Student: This site mixes exposed nonpolar side chains with many acidic ones. How does a binder cover the greasy parts without burying charges that have no partner?

Tutor: That is the problem posed by this DUF4116 domain-containing protein from Clostridioides difficile. Our structures are predictions, and every change in binding is a model's estimate rather than a measurement.

Student: Here is the target: MNNYDIDLEMVKENGMDIVFIEEQTEEICLIAVGENGMALQYVENQTNKICLEAIRQNPMSLRDVIKQTYIMCLEAVRKKRISS

And here is the starting minibinder, 72 residues long, which receives all the edits: MSTLEERIRRAKSVVPELARRGDKEQIKEARRAMRRVYEASGSSSPEVRRALEELDEAVERNVRIVERAERR

Here is the predicted structure of the unmutated complex.
Amino acid sequence: MNNYDIDLEMVKENGMDIVFIEEQTEEICLIAVGENGMALQYVENQTNKICLEAIRQNPMSLRDVIKQTYIMCLEAVRKKRISS
Amino acid sequence: MSTLEERIRRAKSVVPELARRGDKEQIKEARRAMRRVYEASGSSSPEVRRALEELDEAVERNVRIVERAERR
């Protein structure tokens, strides 16, 4: 089992484990925040795509976004209305 | 290059940062995550076992630090 496969299994099992991963590829980040949006706080390179995925999983993840955009705020509000 | 020993030592190095953030559950997860990786690898060197022991000690120490801070 190579290092990349180990990293994938770690974040599939628990998205928060991304904090222990040195090479945070976009794929690993997306899997991690899709599993648990709170993993966003440990993502080193918060692209818009990764942030939006985290917010879709858990709108409270907006609090962990370093550079919030208007679209991210809209998505968080949309998700809160649906889940309430 | 990430050997299993290096992965465990990286997880250990992150523990103090997690403690400063008060992330107690994630500190405990460091141990669980690295044991899963260890079991999946099938590797059993003295260096890897020592790194796991050092991680365990770091986890226990830093959980206590967070718990003391919570009581203040």

How do they meet?

Tutor: Binder helices 1 and 2 flank target F20, with L18, A11, A30 and A33 against its ring. Binder V37 rests on target I6 and M10, while binder arginines pair with surrounding acids.

Student: What happens in the first trial, with R7W, D23E, A30S and V37P?

Tutor: Computed binding falls sharply, so the start remains the running best. No reliable pose emerges to explain it. Tryptophan cannot keep R7's salt bridge to target D7, and proline may distort helix 2, but the edits cannot be separated.

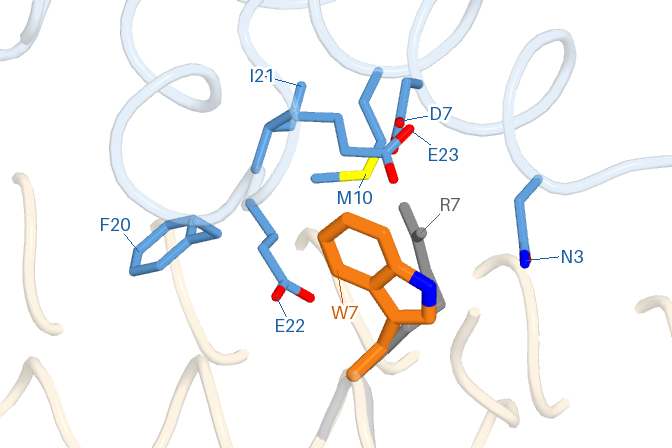
R7W overlaid on the earlier pose near target N3, D7 and M10, with the old side chain gray, the new orange and target residues blue. In every panel, a dashed line is a polar contact in that particular model; the text follows the consensus of the predictions, so the two can differ.

Student: And R10F alone, in helix 1?

Tutor: Predicted binding is improved, making this the running best. Arginine lay against target I21 and E22 and formed a salt bridge with E44. Phenylalanine gives up that bridge, keeps the packing and adds target F20. An aromatic ring probably suits this largely nonpolar patch better than a charged chain.

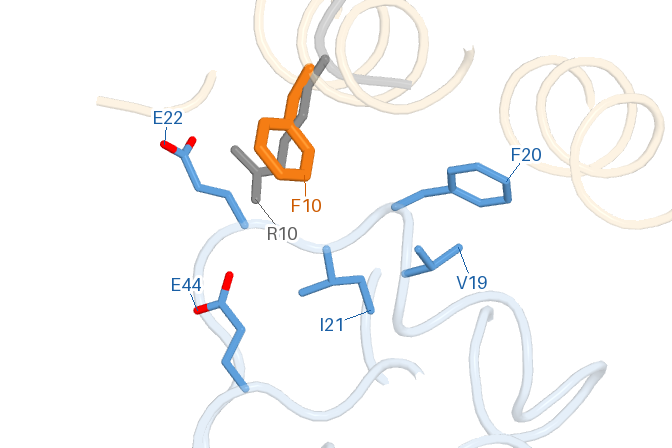
R10F beside target F20, I21, E22 and E44.

Student: What about E29D, A30L, R36I and V37T, all in helix 2?

Tutor: Computed binding goes far down, and the edits are dropped. With no trustworthy pose, causes are guesses: leucine may crowd target F20, and isoleucine cannot replace R36's salt bridge to target D17.

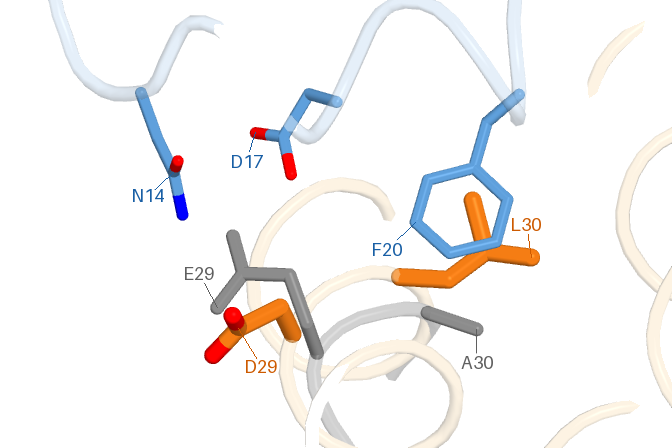
E29D and A30L overlaid on the earlier pose, with target N14, D17 and F20.

Student: How do S2N, V14I, D23E and Q26M fare?

Tutor: Predicted binding is essentially unchanged, so the running best stays. Binder N2 gains hydrogen bonds to target N3 and E22, I14 reaches target F20, and E23 keeps the bond to target Y42. But methionine loses Q26's hydrogen bond to the backbone of target M16 and its packing on V19 and Y42. Gains and losses may cancel.

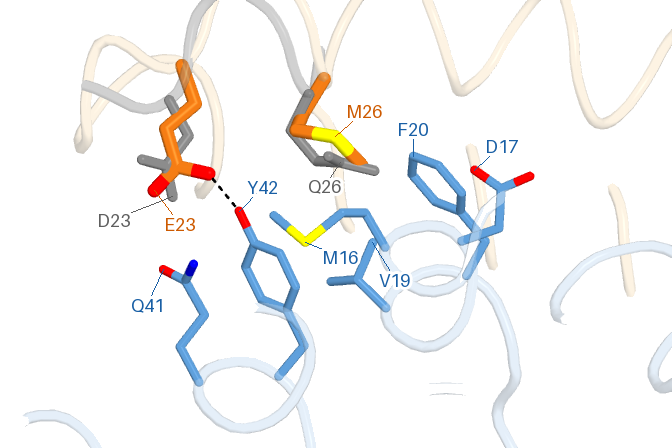
Q26M and D23E with target M16, V19, F20 and Y42.

Student: Suppose helix 2 takes Q26L and A33W.

Tutor: Predicted binding is greatly reduced, and neither edit is kept. The pose is too uncertain to read. Leucine has no amide to bond with the backbone of target M16, and tryptophan may be too large where alanine met target F20.

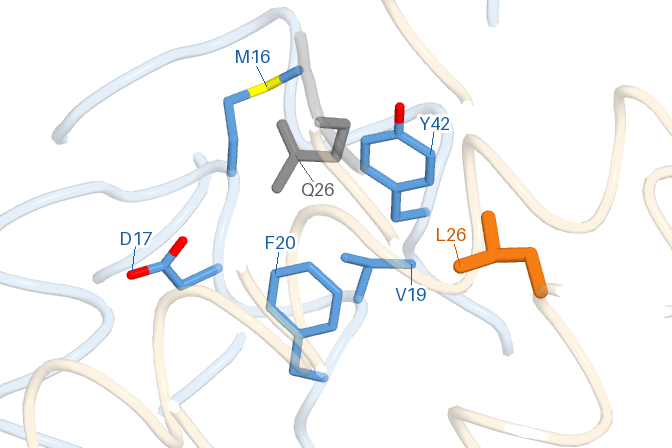
Q26L overlaid on the earlier pose, with target M16, V19, F20 and Y42.

Student: What do S2K, K12I, Y38A and E60D do?

Tutor: Computed binding goes up, and all four join the running best. In the opening loop, serine had no lasting contact by this stage; lysine forms a salt bridge with target E22 and a backbone hydrogen bond to N3. The other edited positions make no steady contact, though binder V14 now meets target F20 and A40 meets target I6. The new charge pair is a plausible cause, but it isn't isolated.

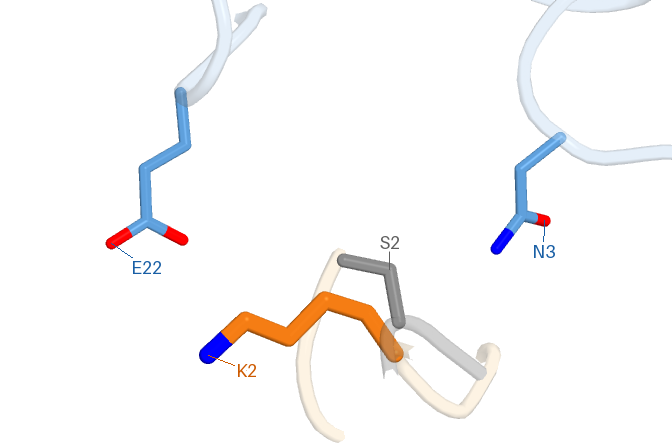
S2K with target N3 and E22.

Student: And Q26L with A30Y, A33H and R36N?

Tutor: There is a large drop in computed binding, so these are set aside. Binder Y30 reaches target M10 as well as F20, and H33 hydrogen-bonds to target E13. Yet Q26's bond to the target backbone and R36's salt bridge to target E13 both vanish. Added bulk apparently fails to make up for them.

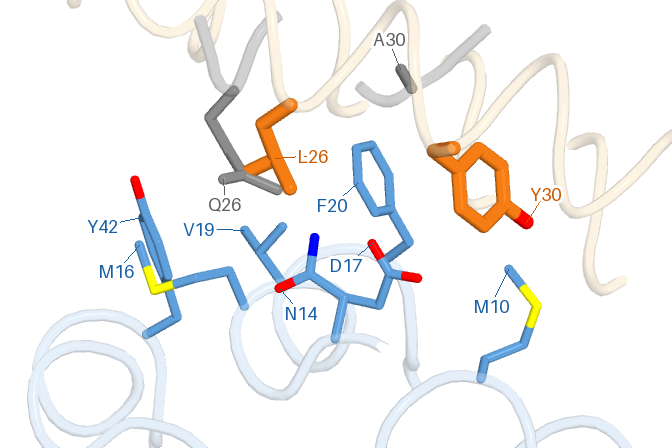
Q26L and A30Y with target M10, M16 and F20.

Student: What comes of L4V and A40I?

Tutor: Predicted binding is improved, and the pair enters the running best. Position 4 makes no steady contact either way. In helix 2, alanine touched only target I6, whereas isoleucine spreads across target M1, I6 and E9. Binder R7 also gains packing on target I6. Fuller nonpolar coverage is the likely reason, although L4V could contribute indirectly.

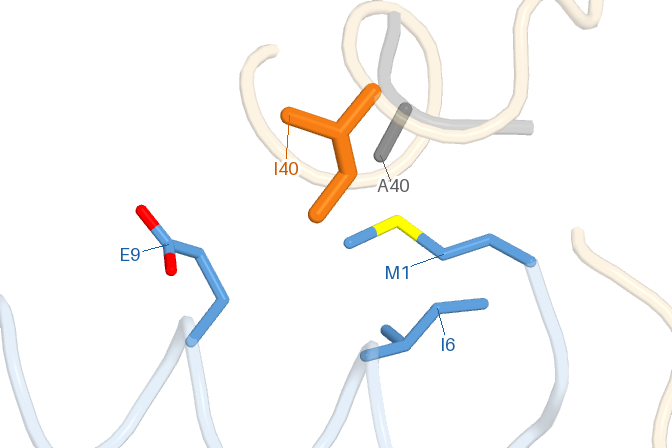
A40I with target M1, I6 and E9.

Student: How about M1E and A33S?

Tutor: Computed binding goes down, and we leave both behind. Binder M1 lay against target N2 and N3, contacts the glutamate loses. Serine at 33 stays on target F20 and adds a hydrogen bond to D17. Either the lost packing or a hydroxyl beside the ring could be the cost.

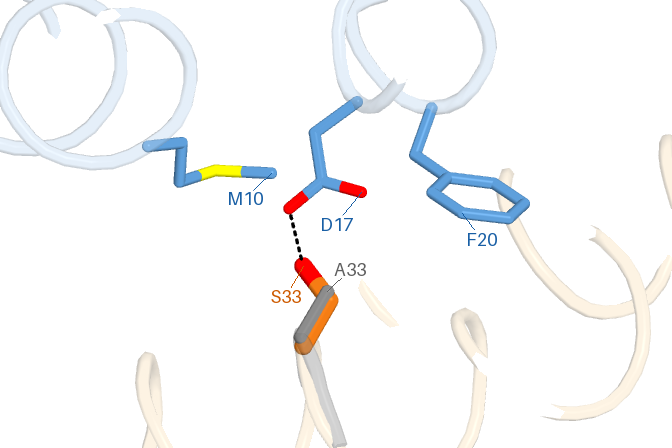
A33S with target M10, D17 and F20.

Student: What follows from R7I, L18I, E29D and R32K?

Tutor: Predicted binding is strongly reduced, leaving the running best in place. No dependable pose is found. R7 hydrogen-bonded to target N3 and paired with D7, neither of which an isoleucine side chain can do. That makes R7I one suspect, but all four edits alter interface residues.

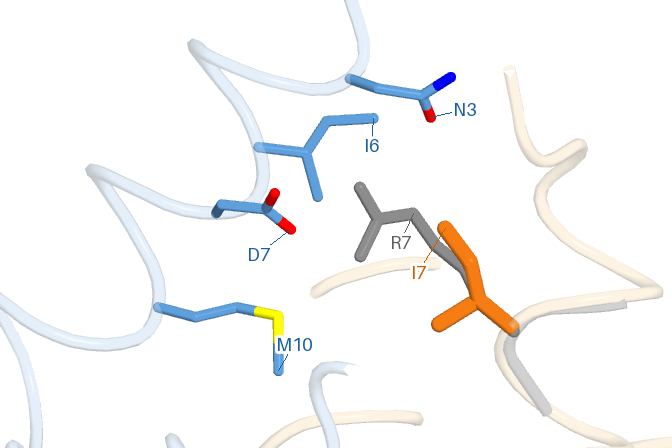
R7I overlaid on the earlier pose, with target N3, I6, D7 and M10.

Student: And F10D together with R36M?

Tutor: Down goes computed binding, by a wide margin, and both are discarded. Aspartate loses the ring's packing on target F20, I21 and E22, and puts a negative charge near E22. Methionine touches target E9 and M10 but forfeits R36's salt bridges to E9 and E13. Both changes look ill suited to acidic neighbors.

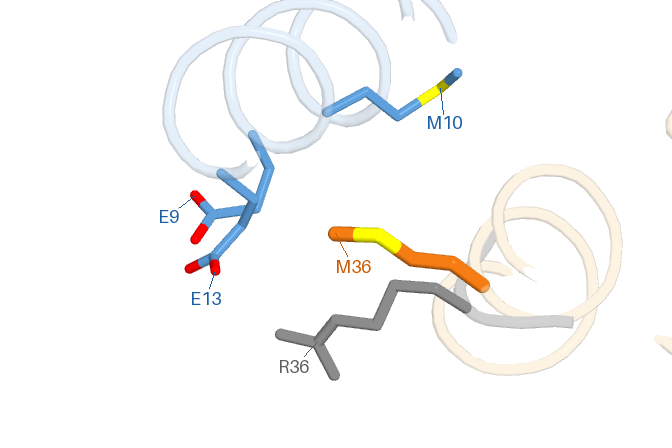
R36M with target E9, M10 and E13.

Student: What of D23W, R32N, A33L and M34I?

Tutor: Computed binding drops steeply, so none is carried forward. The placement is uncertain, and so is the cause. Loop residue D23 hydrogen-bonded to target Y42, and R32 paired with target E13 and D17. Both lose their charge, while leucine at 33 may crowd target F20.

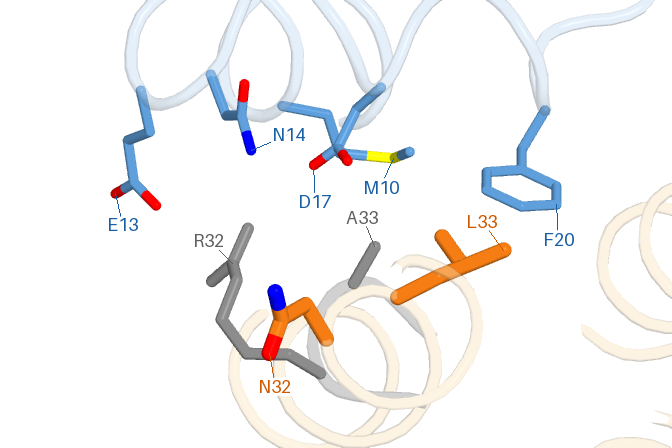
A33L and R32N with target E13, D17 and F20.

Student: What happens with K2S, I8L, F10R and D23R?

Tutor: Predicted binding is much reduced, and the running best holds. Serine loses the salt bridge to target E22. Arginine at 10 regains target E44 but lacks the contact with I21, and R23 bonds to target Q41 instead of Y42. Position 8 makes no steady contact. This fits the earlier preference for phenylalanine at 10, though the blame may be shared.

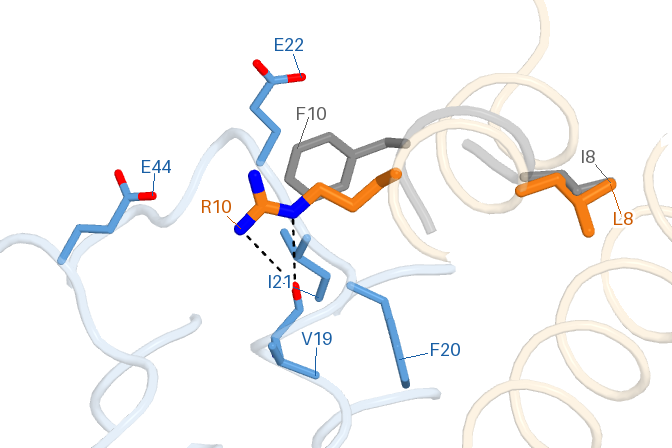
F10R and I8L with target F20, I21, E22 and E44.

Student: And the set M1T, K2H, R21V and R32N?

Tutor: It sends computed binding far down and is not kept. Threonine only grazes target N3, and histidine hydrogen-bonds to target E22 in place of a salt bridge. Valine loses R21's hold on target Q41 and Y42, and asparagine loses R32's bridges to target E13 and D17. The binder shifts, perhaps because so many outer anchors go together.

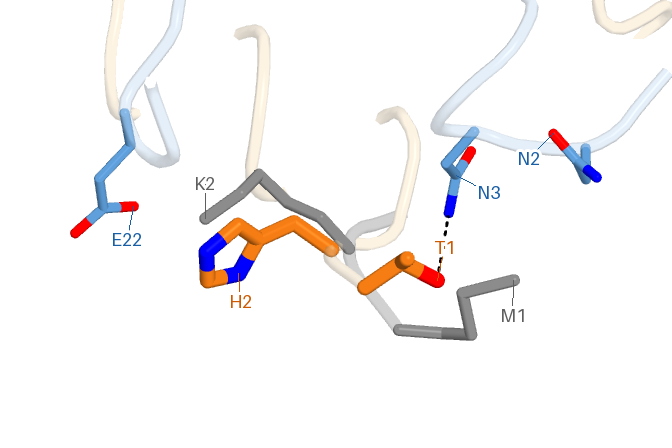
K2H and M1T with target N2, N3 and E22.

Student: What does K28E do by itself, in helix 2?

Tutor: Predicted binding stays about level, and the running best keeps its lysine. Neither side chain makes a steady target contact, which probably explains why reversing the charge matters so little.

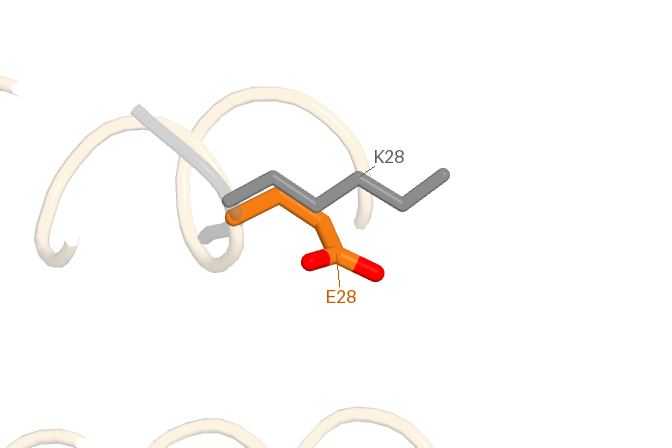
K28E, with no target residue close enough to draw.

Student: How do F10E, A11F, A30L and I40A turn out?

Tutor: Computed binding falls heavily, without a credible pose, so all are dropped. Glutamate puts an acid where the ring lay against target E22, and alanine shortens the side chain covering target M1, I6 and E9. Larger residues at 11 and 30 may also crowd target F20.

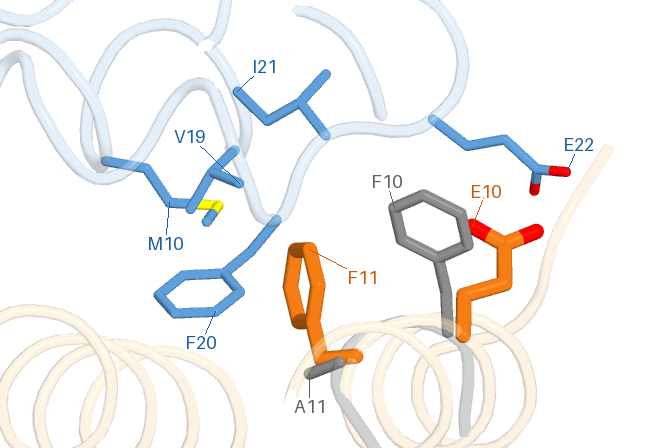
F10E and A11F overlaid on the earlier pose, with target F20, I21 and E22.

Student: And L18K with A30I?

Tutor: Predicted binding is reduced, so the running best stands. In helix 1, leucine packed between target F20 and Y42; lysine makes no steady contact. Isoleucine at 30 still meets target F20, but the binder shifts and its F10 leaves that ring. A charge at 18, bulk at 30, or both may be responsible.

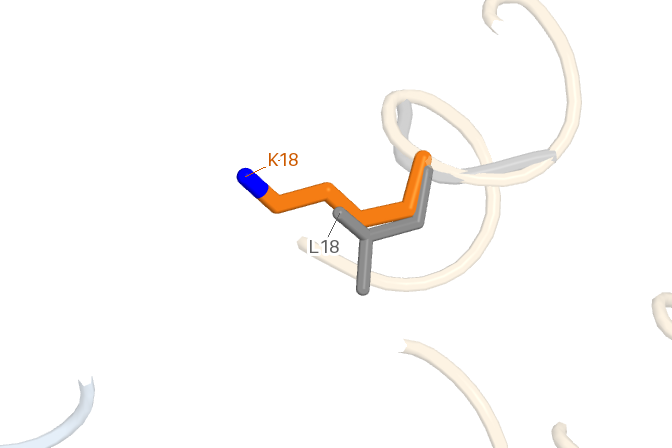
L18K with the old binder overlaid on the new pose, and no target residue close enough to draw.

Student: Which design comes out best overall?

Tutor: The one carrying S2K, L4V, R10F, K12I, Y38A, A40I and E60D, with far better predicted binding than the start and a confidently modelled interface: MKTVEERIRFAISVVPELARRGDKEQIKEARRAMRRVAEISGSSSPEVRRALEELDEAVDRNVRIVERAERR

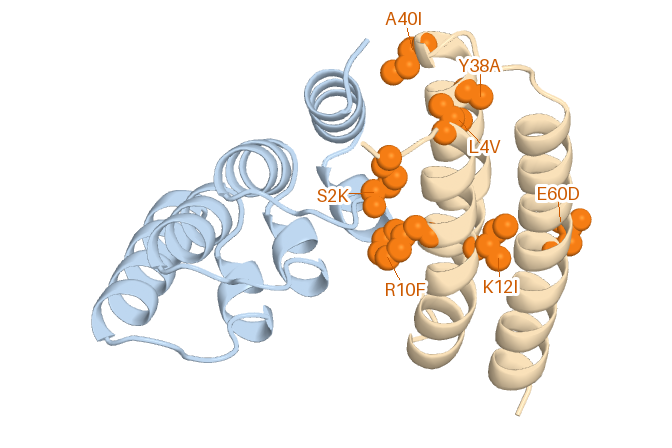
The final complex, with the target pale blue, the binder pale orange and changed side chains as orange spheres.

Student: So what does this target want from a binder?

Tutor: The predictions favor a nonpolar cradle for target F20, made of binder F10, V14 and L18 with alanines at 11, 30 and 33. Only the preference for phenylalanine at 10 rests on an isolated edit. Binder V37 and I40 cover the other nonpolar patch, around target I6 and M10.

Around these, the predictions favor positive side chains facing acids: binder K2 to target E22, R7 to D7, R32 to E13 and D17, and R36 to E9 and E13. Binder R21, D23 and Q26 add hydrogen bonds to target Q41, Y42 and the M16 backbone.

They suggest avoiding an acid at 10, a charge at 18, bulk in place of those alanines, and removal of the arginines, although each warning comes from edits made in combination.